Engineer: The target is a SnoaL-like domain-containing protein from Rhodobacterales: MPTKIQELPAKDVVQHFFAALRSSGPDAALEFVGDDAVYIAVLGDDFRKYLPMYGKYIGKKGARDFLHSLSESFDTQEFITQKVISEGNSVALWGKFHHIVRSTGRDFHSDWALVCEVKDGKIEHYQFYEDTAALEAAFHLPGRAERVAAVADAS

The starting nanobody, numbered sequentially along the chain: EVQLVESGGGLVQPGGSLRLSCAASDYTFSNYDMGWYRQAPGKGREFVAAISDRGLPVYADSVKGRFTISRDNSKNTVYLQMNSLRAEDTAVYYCAALEVKGIFKDYWGQGTQVTVSS

The two are predicted to dock like this:
Amino acid sequence: MPTKIQELPAKDVVQHFFAALRSSGPDAALEFVGDDAVYIAVLGDDFRKYLPMYGKYIGKKGARDFLHSLSESFDTQEFITQKVISEGNSVALWGKFHHIVRSTGRDFHSDWALVCEVKDGKIEHYQFYEDTAALEAAFHLPGRAERVAAVADAS
Amino acid sequence: EVQLVESGGGLVQPGGSLRLSCAASDYTFSNYDMGWYRQAPGKGREFVAAISDRGLPVYADSVKGRFTISRDNSKNTVYLQMNSLRAEDTAVYYCAALEVKGIFKDYWGQGTQVTVSS
Repeated sequence: MPTKIQELPAKDVVQHFFAALRSSGPDAALEFVGDDAVYIAVLGDDFRKYLPMYGKYIGKKGARDFLHSLSESFDTQEFITQKVISEGNSVALWGKFHHIVRSTGRDFHSDWALVCEVKDGKIEHYQFYEDTAALEAAFHLPGRAERVAAVADAS
Repeated sequence: EVQLVESGGGLVQPGGSLRLSCAASDYTFSNYDMGWYRQAPGKGREFVAAISDRGLPVYADSVKGRFTISRDNSKNTVYLQMNSLRAEDTAVYYCAALEVKGIFKDYWGQGTQVTVSS
């Protein structure tokens, strides 16, 4: 008697999301995204006007907005997954990427990590991590301490 | 490197059926999830169906109940049985192979045309 025959394995769902995104763009990738999904790009940057892709995105519309923001910001040269592991519905992946930042023309290389939760064959939680110091350098941003000080002085 | 060759496309009337095949040239076909995508004129490529290395399928909502994906590992082939075809199913259909062990490598065929017209 089958108990779980209707759904792809959780790690396969995440892999198919990236394959669809890479080959066919955001709309195809949304087939693997839950209606109530939460997508979190690295949190904690106080200067969101420079990093519109960071933050928390809700639902399929949120996931689409996030993916569009990435496409607007970066010309991706490589995105490599080095390892994927899973336990139940939880998936962890890591690897390396190389983008060119469209606004500055600078290279952005980073290790990355992603943790996902999958439910009913769809991504329901997506949290991405990268080298934020490398990102700030690639966007010509001042360091966080300088950014916080500058905002306070501009009162 | 995986080479993928689609076949079985053609012209069919609405309500008709077609069966697409995709033959793969890899010794380790059983290590791949396989999928079908399509691209209609003037539109982006969209997901149609996928089947895991262990035979578990998933379908886009627009094709559920009408299309069936299957695989035969002894022939290194994935199939898409398309029933109750509609004009909006007209597209170039692409086979995809996704390596699911280790690195994220994906491979694509050249596509086969499906035209649904009265």

Analyst: All structures and binding effects here are computed rather than measured, and may be mistaken.

Engineer: Binder L56, in CDR2, rests against E7 in a target loop. Is the L56Y version a better binder than the reference, our best design so far?

Analyst: No, it's predicted to be much poorer, so the starting design remains the reference. The variant has no reliable placement; perhaps tyrosine is too bulky beside that loop.

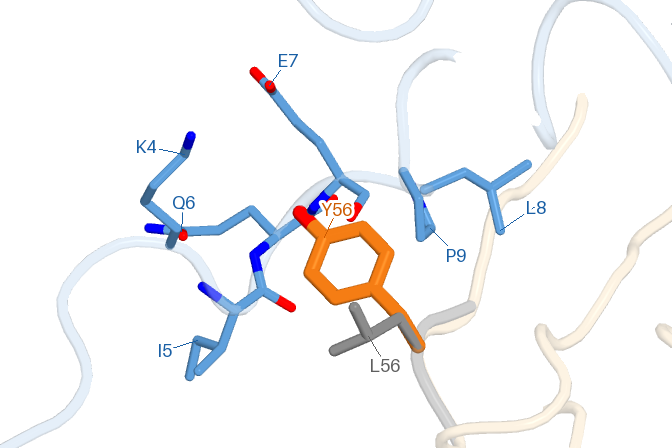
L56Y overlaid on the earlier pose near target E7, L8 and P9, with the old side chain gray, the new one orange and target residues blue. Each close-up shows one of several predicted models, with close polar atoms joined by dashes; the description keeps to bonds found in a majority of the models.

Engineer: Binder L98, in CDR3, lies against the target's helical Q15, H16 and A19. Say whether L98M raises binding.

Analyst: It doesn't; predicted binding drops sharply, and the pose becomes uncertain. Methionine is also hydrophobic, but its flexibility may be a liability in this particular design.

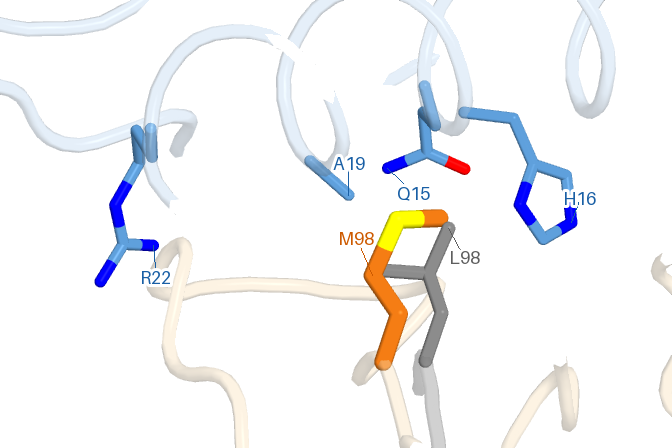
L98M beside target Q15, H16 and A19.

Engineer: Binder F104, also in CDR3, packs against target Q15, T81 and L93. What would you anticipate from F104D?

Analyst: A steep predicted decline, with no dependable pose. A small, charged aspartate probably cannot replace the ring's broad nonpolar surface.

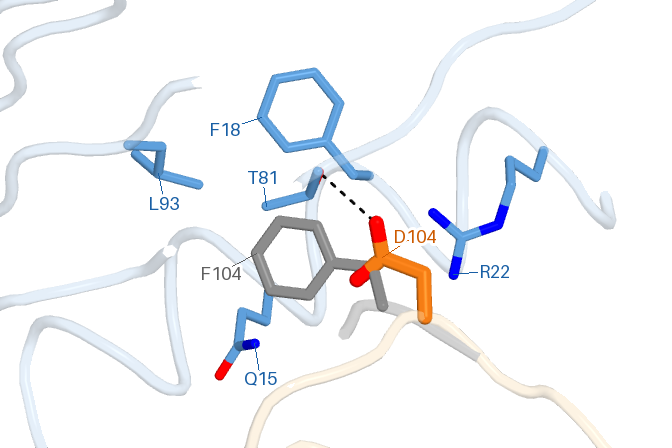
F104D with target Q15, T81 and L93.

Engineer: Binder V100, in CDR3, makes a backbone hydrogen bond to target K11, while L98 meets the helix. Is binding enhanced by L98M+V100E?

Analyst: No, it's greatly diminished in the prediction, and the complex is poorly defined. L98M alone already does that here, so we learn little about the glutamate.

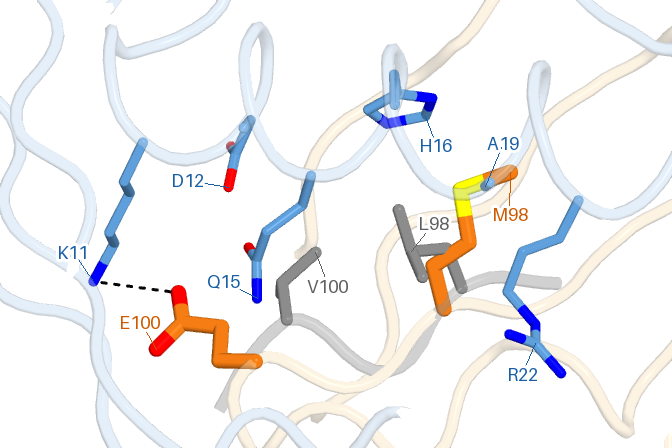
L98M+V100E near target K11, D12, Q15 and H16.

Engineer: Binder D33, in CDR1, hydrogen-bonds to target H16 and presses against both it and the like-charged D12. Would D33N+F104E, also replacing the ring on Q15, T81 and L93, help or hurt?

Analyst: Hurt, badly, by prediction, leaving no trustworthy pose. Asparagine could ease the repulsion, but F104D suggests that an acid at 104 might be enough to explain the loss. Neither change is isolated.

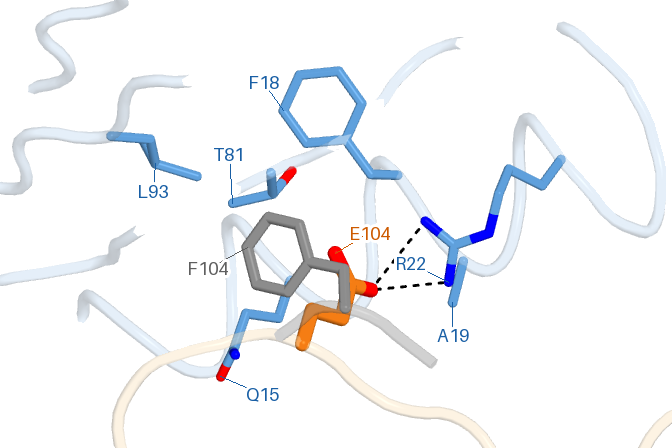
F104E beside target Q15, T81 and L93.

Engineer: Binder D106, in CDR3, forms a salt bridge with target R22. Say we engineer in D106S: gain, loss, or no real change?

Analyst: A large predicted loss, with the binder's position unresolved. Serine gives up the charge pairing, and this design may have nothing to compensate.

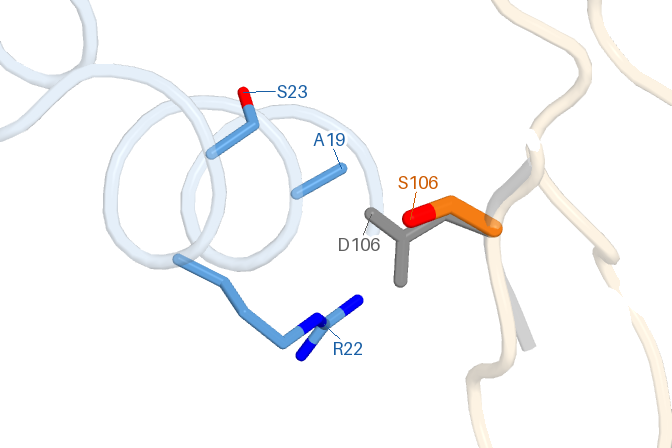
D106S overlaid on the earlier pose near target A19, R22 and S23.

Engineer: Binder D53, in CDR2, sits near target D12, another negative charge. Does D53G make a better binder?

Analyst: No, a far poorer one is predicted, without a settled pose. Removing repulsion ought to help, so the contacts don't explain this. Glycine might loosen the loop.

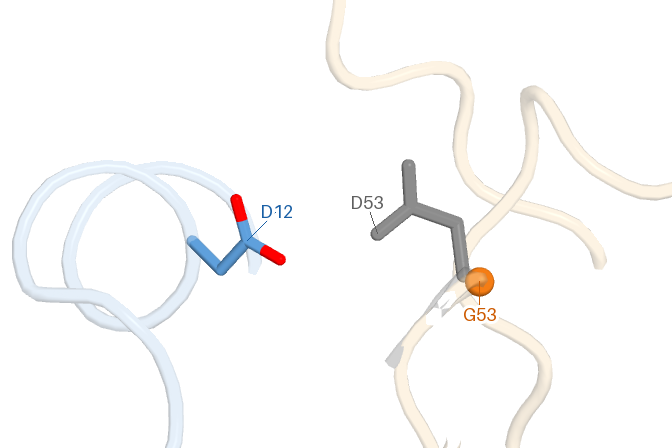
D53G overlaid on the earlier pose near target D12.

Engineer: In the binder's CDR3, L98 covers target Q15, H16 and A19, and I103 grazes T81. Say whether L98V+I103Y raises binding.

Analyst: It doesn't; modelled binding falls heavily, and no clear arrangement emerges. Valine may be too short or tyrosine too large, but the pair can't be separated.

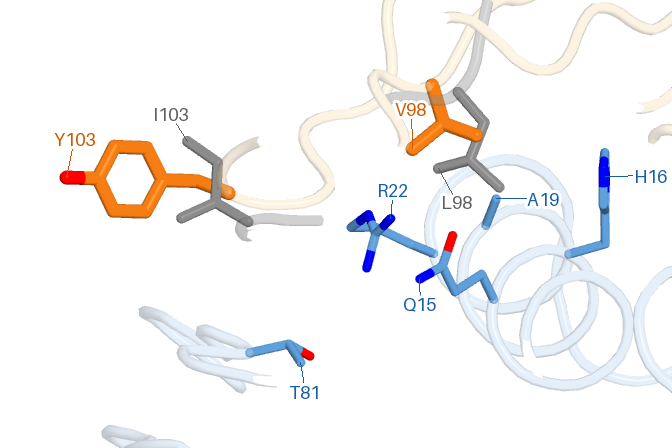
L98V+I103Y overlaid on the earlier pose near target Q15, H16, A19 and T81.

Engineer: What would you anticipate from V100L+D106Q? It alters the binder residues with the backbone bond to target K11 and the salt bridge to R22.

Analyst: A large predicted improvement, and this becomes the reference. L100 only brushes target D12 and Q15, and Q106 brushes A19 and S23. Elsewhere, binder P57 gains a backbone-to-backbone hydrogen bond with target L8, binder A60 meets target E31, and binder D61 forms a salt bridge with target K122. The binder seems to reseat, which may outweigh the lost bonds. Neither change can take the credit alone.

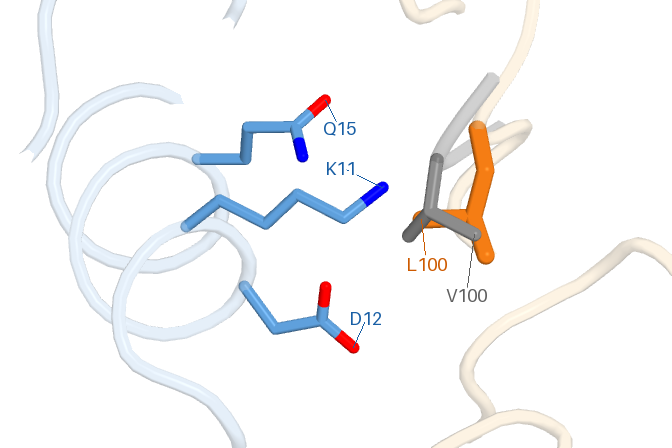
V100L beside target K11, D12 and Q15.

Engineer: Binder F104 now lies against target Q15, T81 and V84. Is binding enhanced by F104R?

Analyst: No, it's predicted to be strongly diminished, with the docking in doubt. Both charges have now fared badly here, suggesting that this patch prefers an uncharged ring.

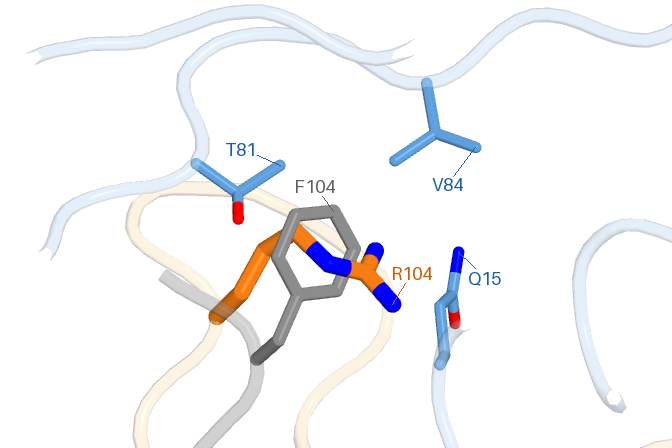
F104R with target Q15, T81 and V84.

Engineer: Binder A50, in CDR2, just reaches target H16. Would A50E help or hurt?

Analyst: Hurt considerably, as computed, and no convincing pose remains. Glutamate probably crowds the space and brings another negative charge toward target D12.

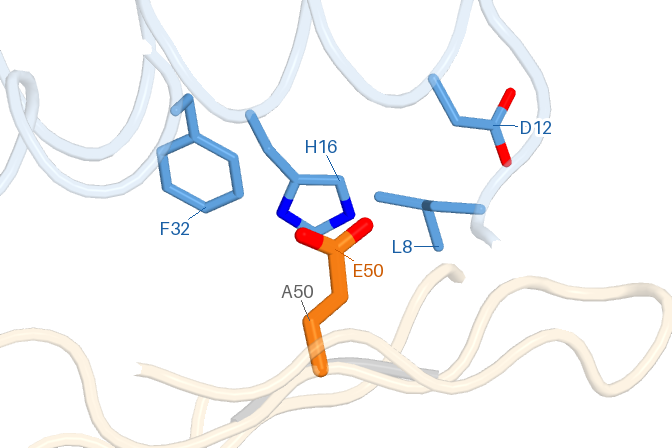
A50E overlaid on the earlier pose near target L8, D12, H16 and F32.

Engineer: Back to binder F104, on target Q15, T81 and V84. With F104Y, gain, loss, or no real change?

Analyst: No real change is predicted, so the reference stays. Tyrosine touches the same residues. The ring appears to be what matters, with the hydroxyl adding little.

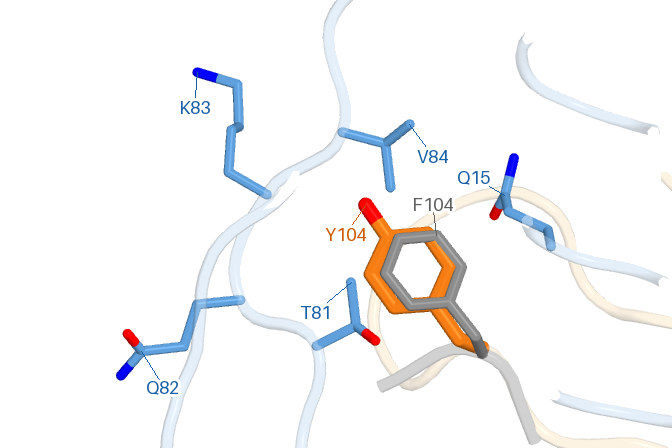
F104Y beside target Q15, T81 and V84.

Engineer: Binder I51, in CDR2, skims target L8, and L98 still contacts Q15, H16 and A19. Is the I51V+L98N version a better binder?

Analyst: No, it's expected to be much poorer, and its placement is unreliable. I suspect polar asparagine sacrifices leucine's packing, though I51V could contribute.

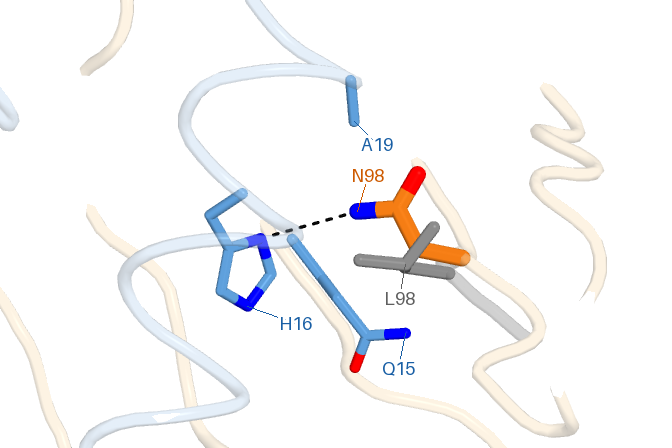
L98N beside target Q15, H16 and A19.

Engineer: Binder G102, in CDR3, lightly touches target T81. Say whether L98H+G102N, again replacing the leucine on the helix, raises binding.

Analyst: It doesn't; it lowers predicted binding markedly, leaving the pose unclear. Histidine may fit the helix poorly, or the loop may need glycine's flexibility.

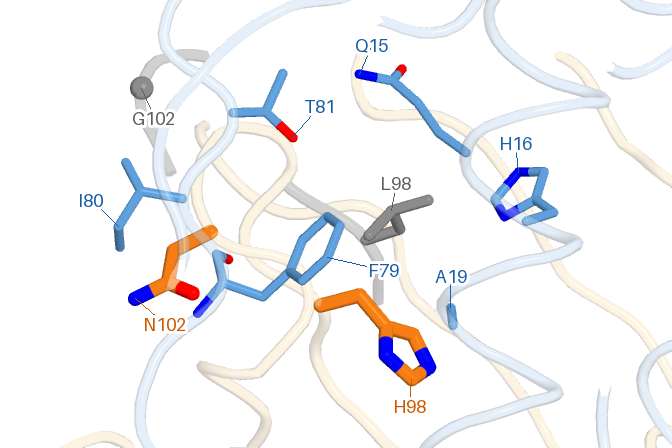
L98H+G102N near target Q15, H16, A19 and T81.

Engineer: Binder L100 makes only light contact with target D12 and Q15. What would you anticipate from L100Y?

Analyst: A large predicted decline, with no credible pose. Light contact needn't mean spare room, and the ring may be too big beside the helix.

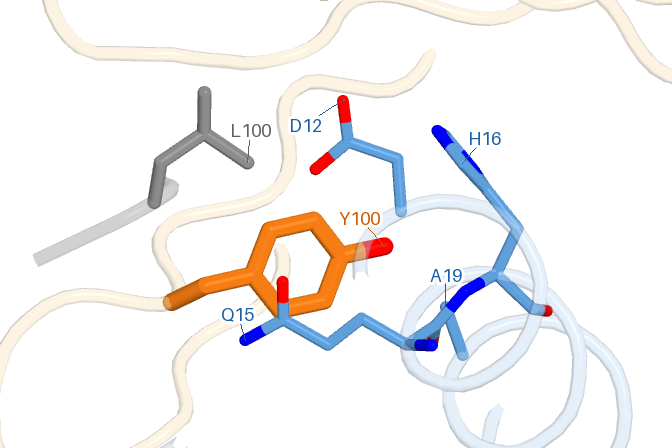
L100Y with target D12, Q15 and H16.

Engineer: Binder V58, in CDR2, rests on target L8. Is binding enhanced by V58G?

Analyst: Yes, it's enhanced in the prediction, and this becomes the reference. G58 hardly touches L8, but binder A50 now packs against target H16. Losing the side chain may let this face settle closer.

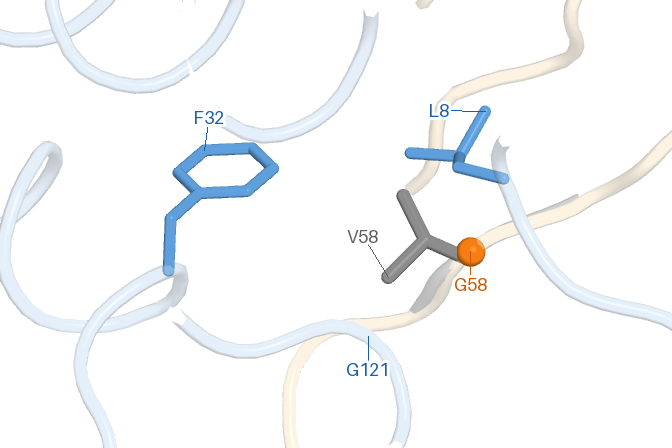
V58G near target L8 and F32.

Engineer: In this reference, binder L98 still sits on target Q15, H16 and A19. Would L98M help or hurt?

Analyst: Neither, really; predicted binding is about level, and leucine stays. Methionine keeps the same partners, while binder F104 loses its packing against target Q15. The same change is very costly in the starting design, so a better-seated interface may be more forgiving.

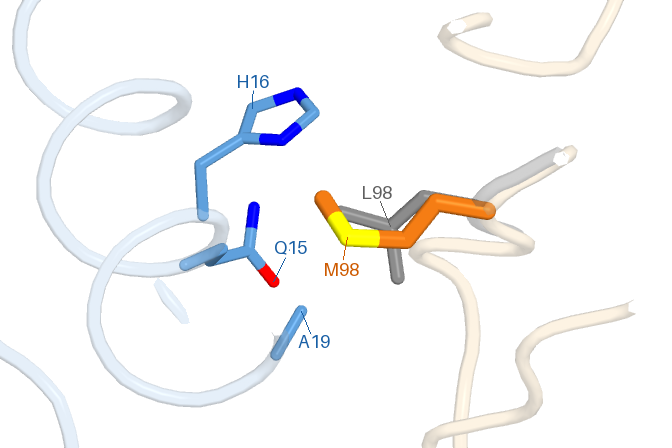
L98M beside target Q15, H16 and A19.

Engineer: Which design is best overall?

Analyst: The one carrying V58G+V100L+D106Q, with a confidently modelled interface and far better predicted binding than the start: EVQLVESGGGLVQPGGSLRLSCAASDYTFSNYDMGWYRQAPGKGREFVAAISDRGLPGYADSVKGRFTISRDNSKNTVYLQMNSLRAEDTAVYYCAALELKGIFKQYWGQGTQVTVSS

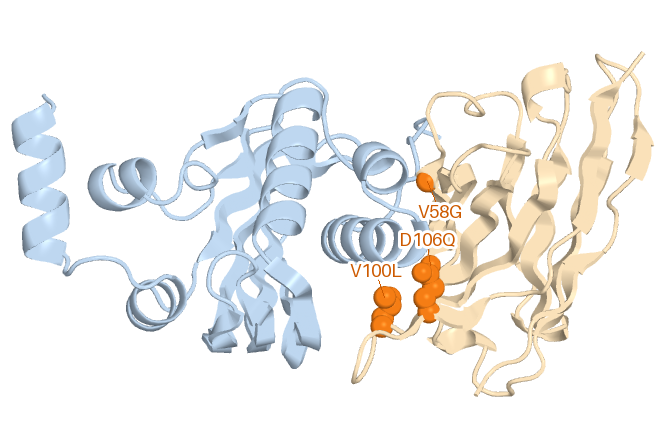
The final complex, with the target pale blue, the binder pale orange and side chains that differ from the start as orange spheres.

Engineer: What does this target want from a binder?

Analyst: The predictions favor hydrophobic cover for the target's Q15, H16 and A19: leucine at binder 98, or methionine in the final design. They also favor phenylalanine or tyrosine at 104, against target Q15 and T81. Small residues suit 50 and 58, near target H16 and L8, and L100 with Q106 is favored as a pair, with Q106 finally hydrogen-bonding to target S23.

Along the target's loop, binder L56 packs against Q6 and P9, and P57 bonds to L8's backbone. Binder D33 hydrogen-bonds to target H16. The framework contributes too, though no step tests it: binder Y37, R45 and W108 cover target A20, S23 and S24, F47 meets E31 and F32, and D61 pairs with target K60 and K122.

The predictions disfavor charge at binder 104, glutamate at 50, tyrosine at 56 or 100, and glycine at 53, despite that aspartate's nearness to target D12. Serine at 106 fares poorly in the starting design, and polar residues at 98 look risky, though they appear only alongside other changes.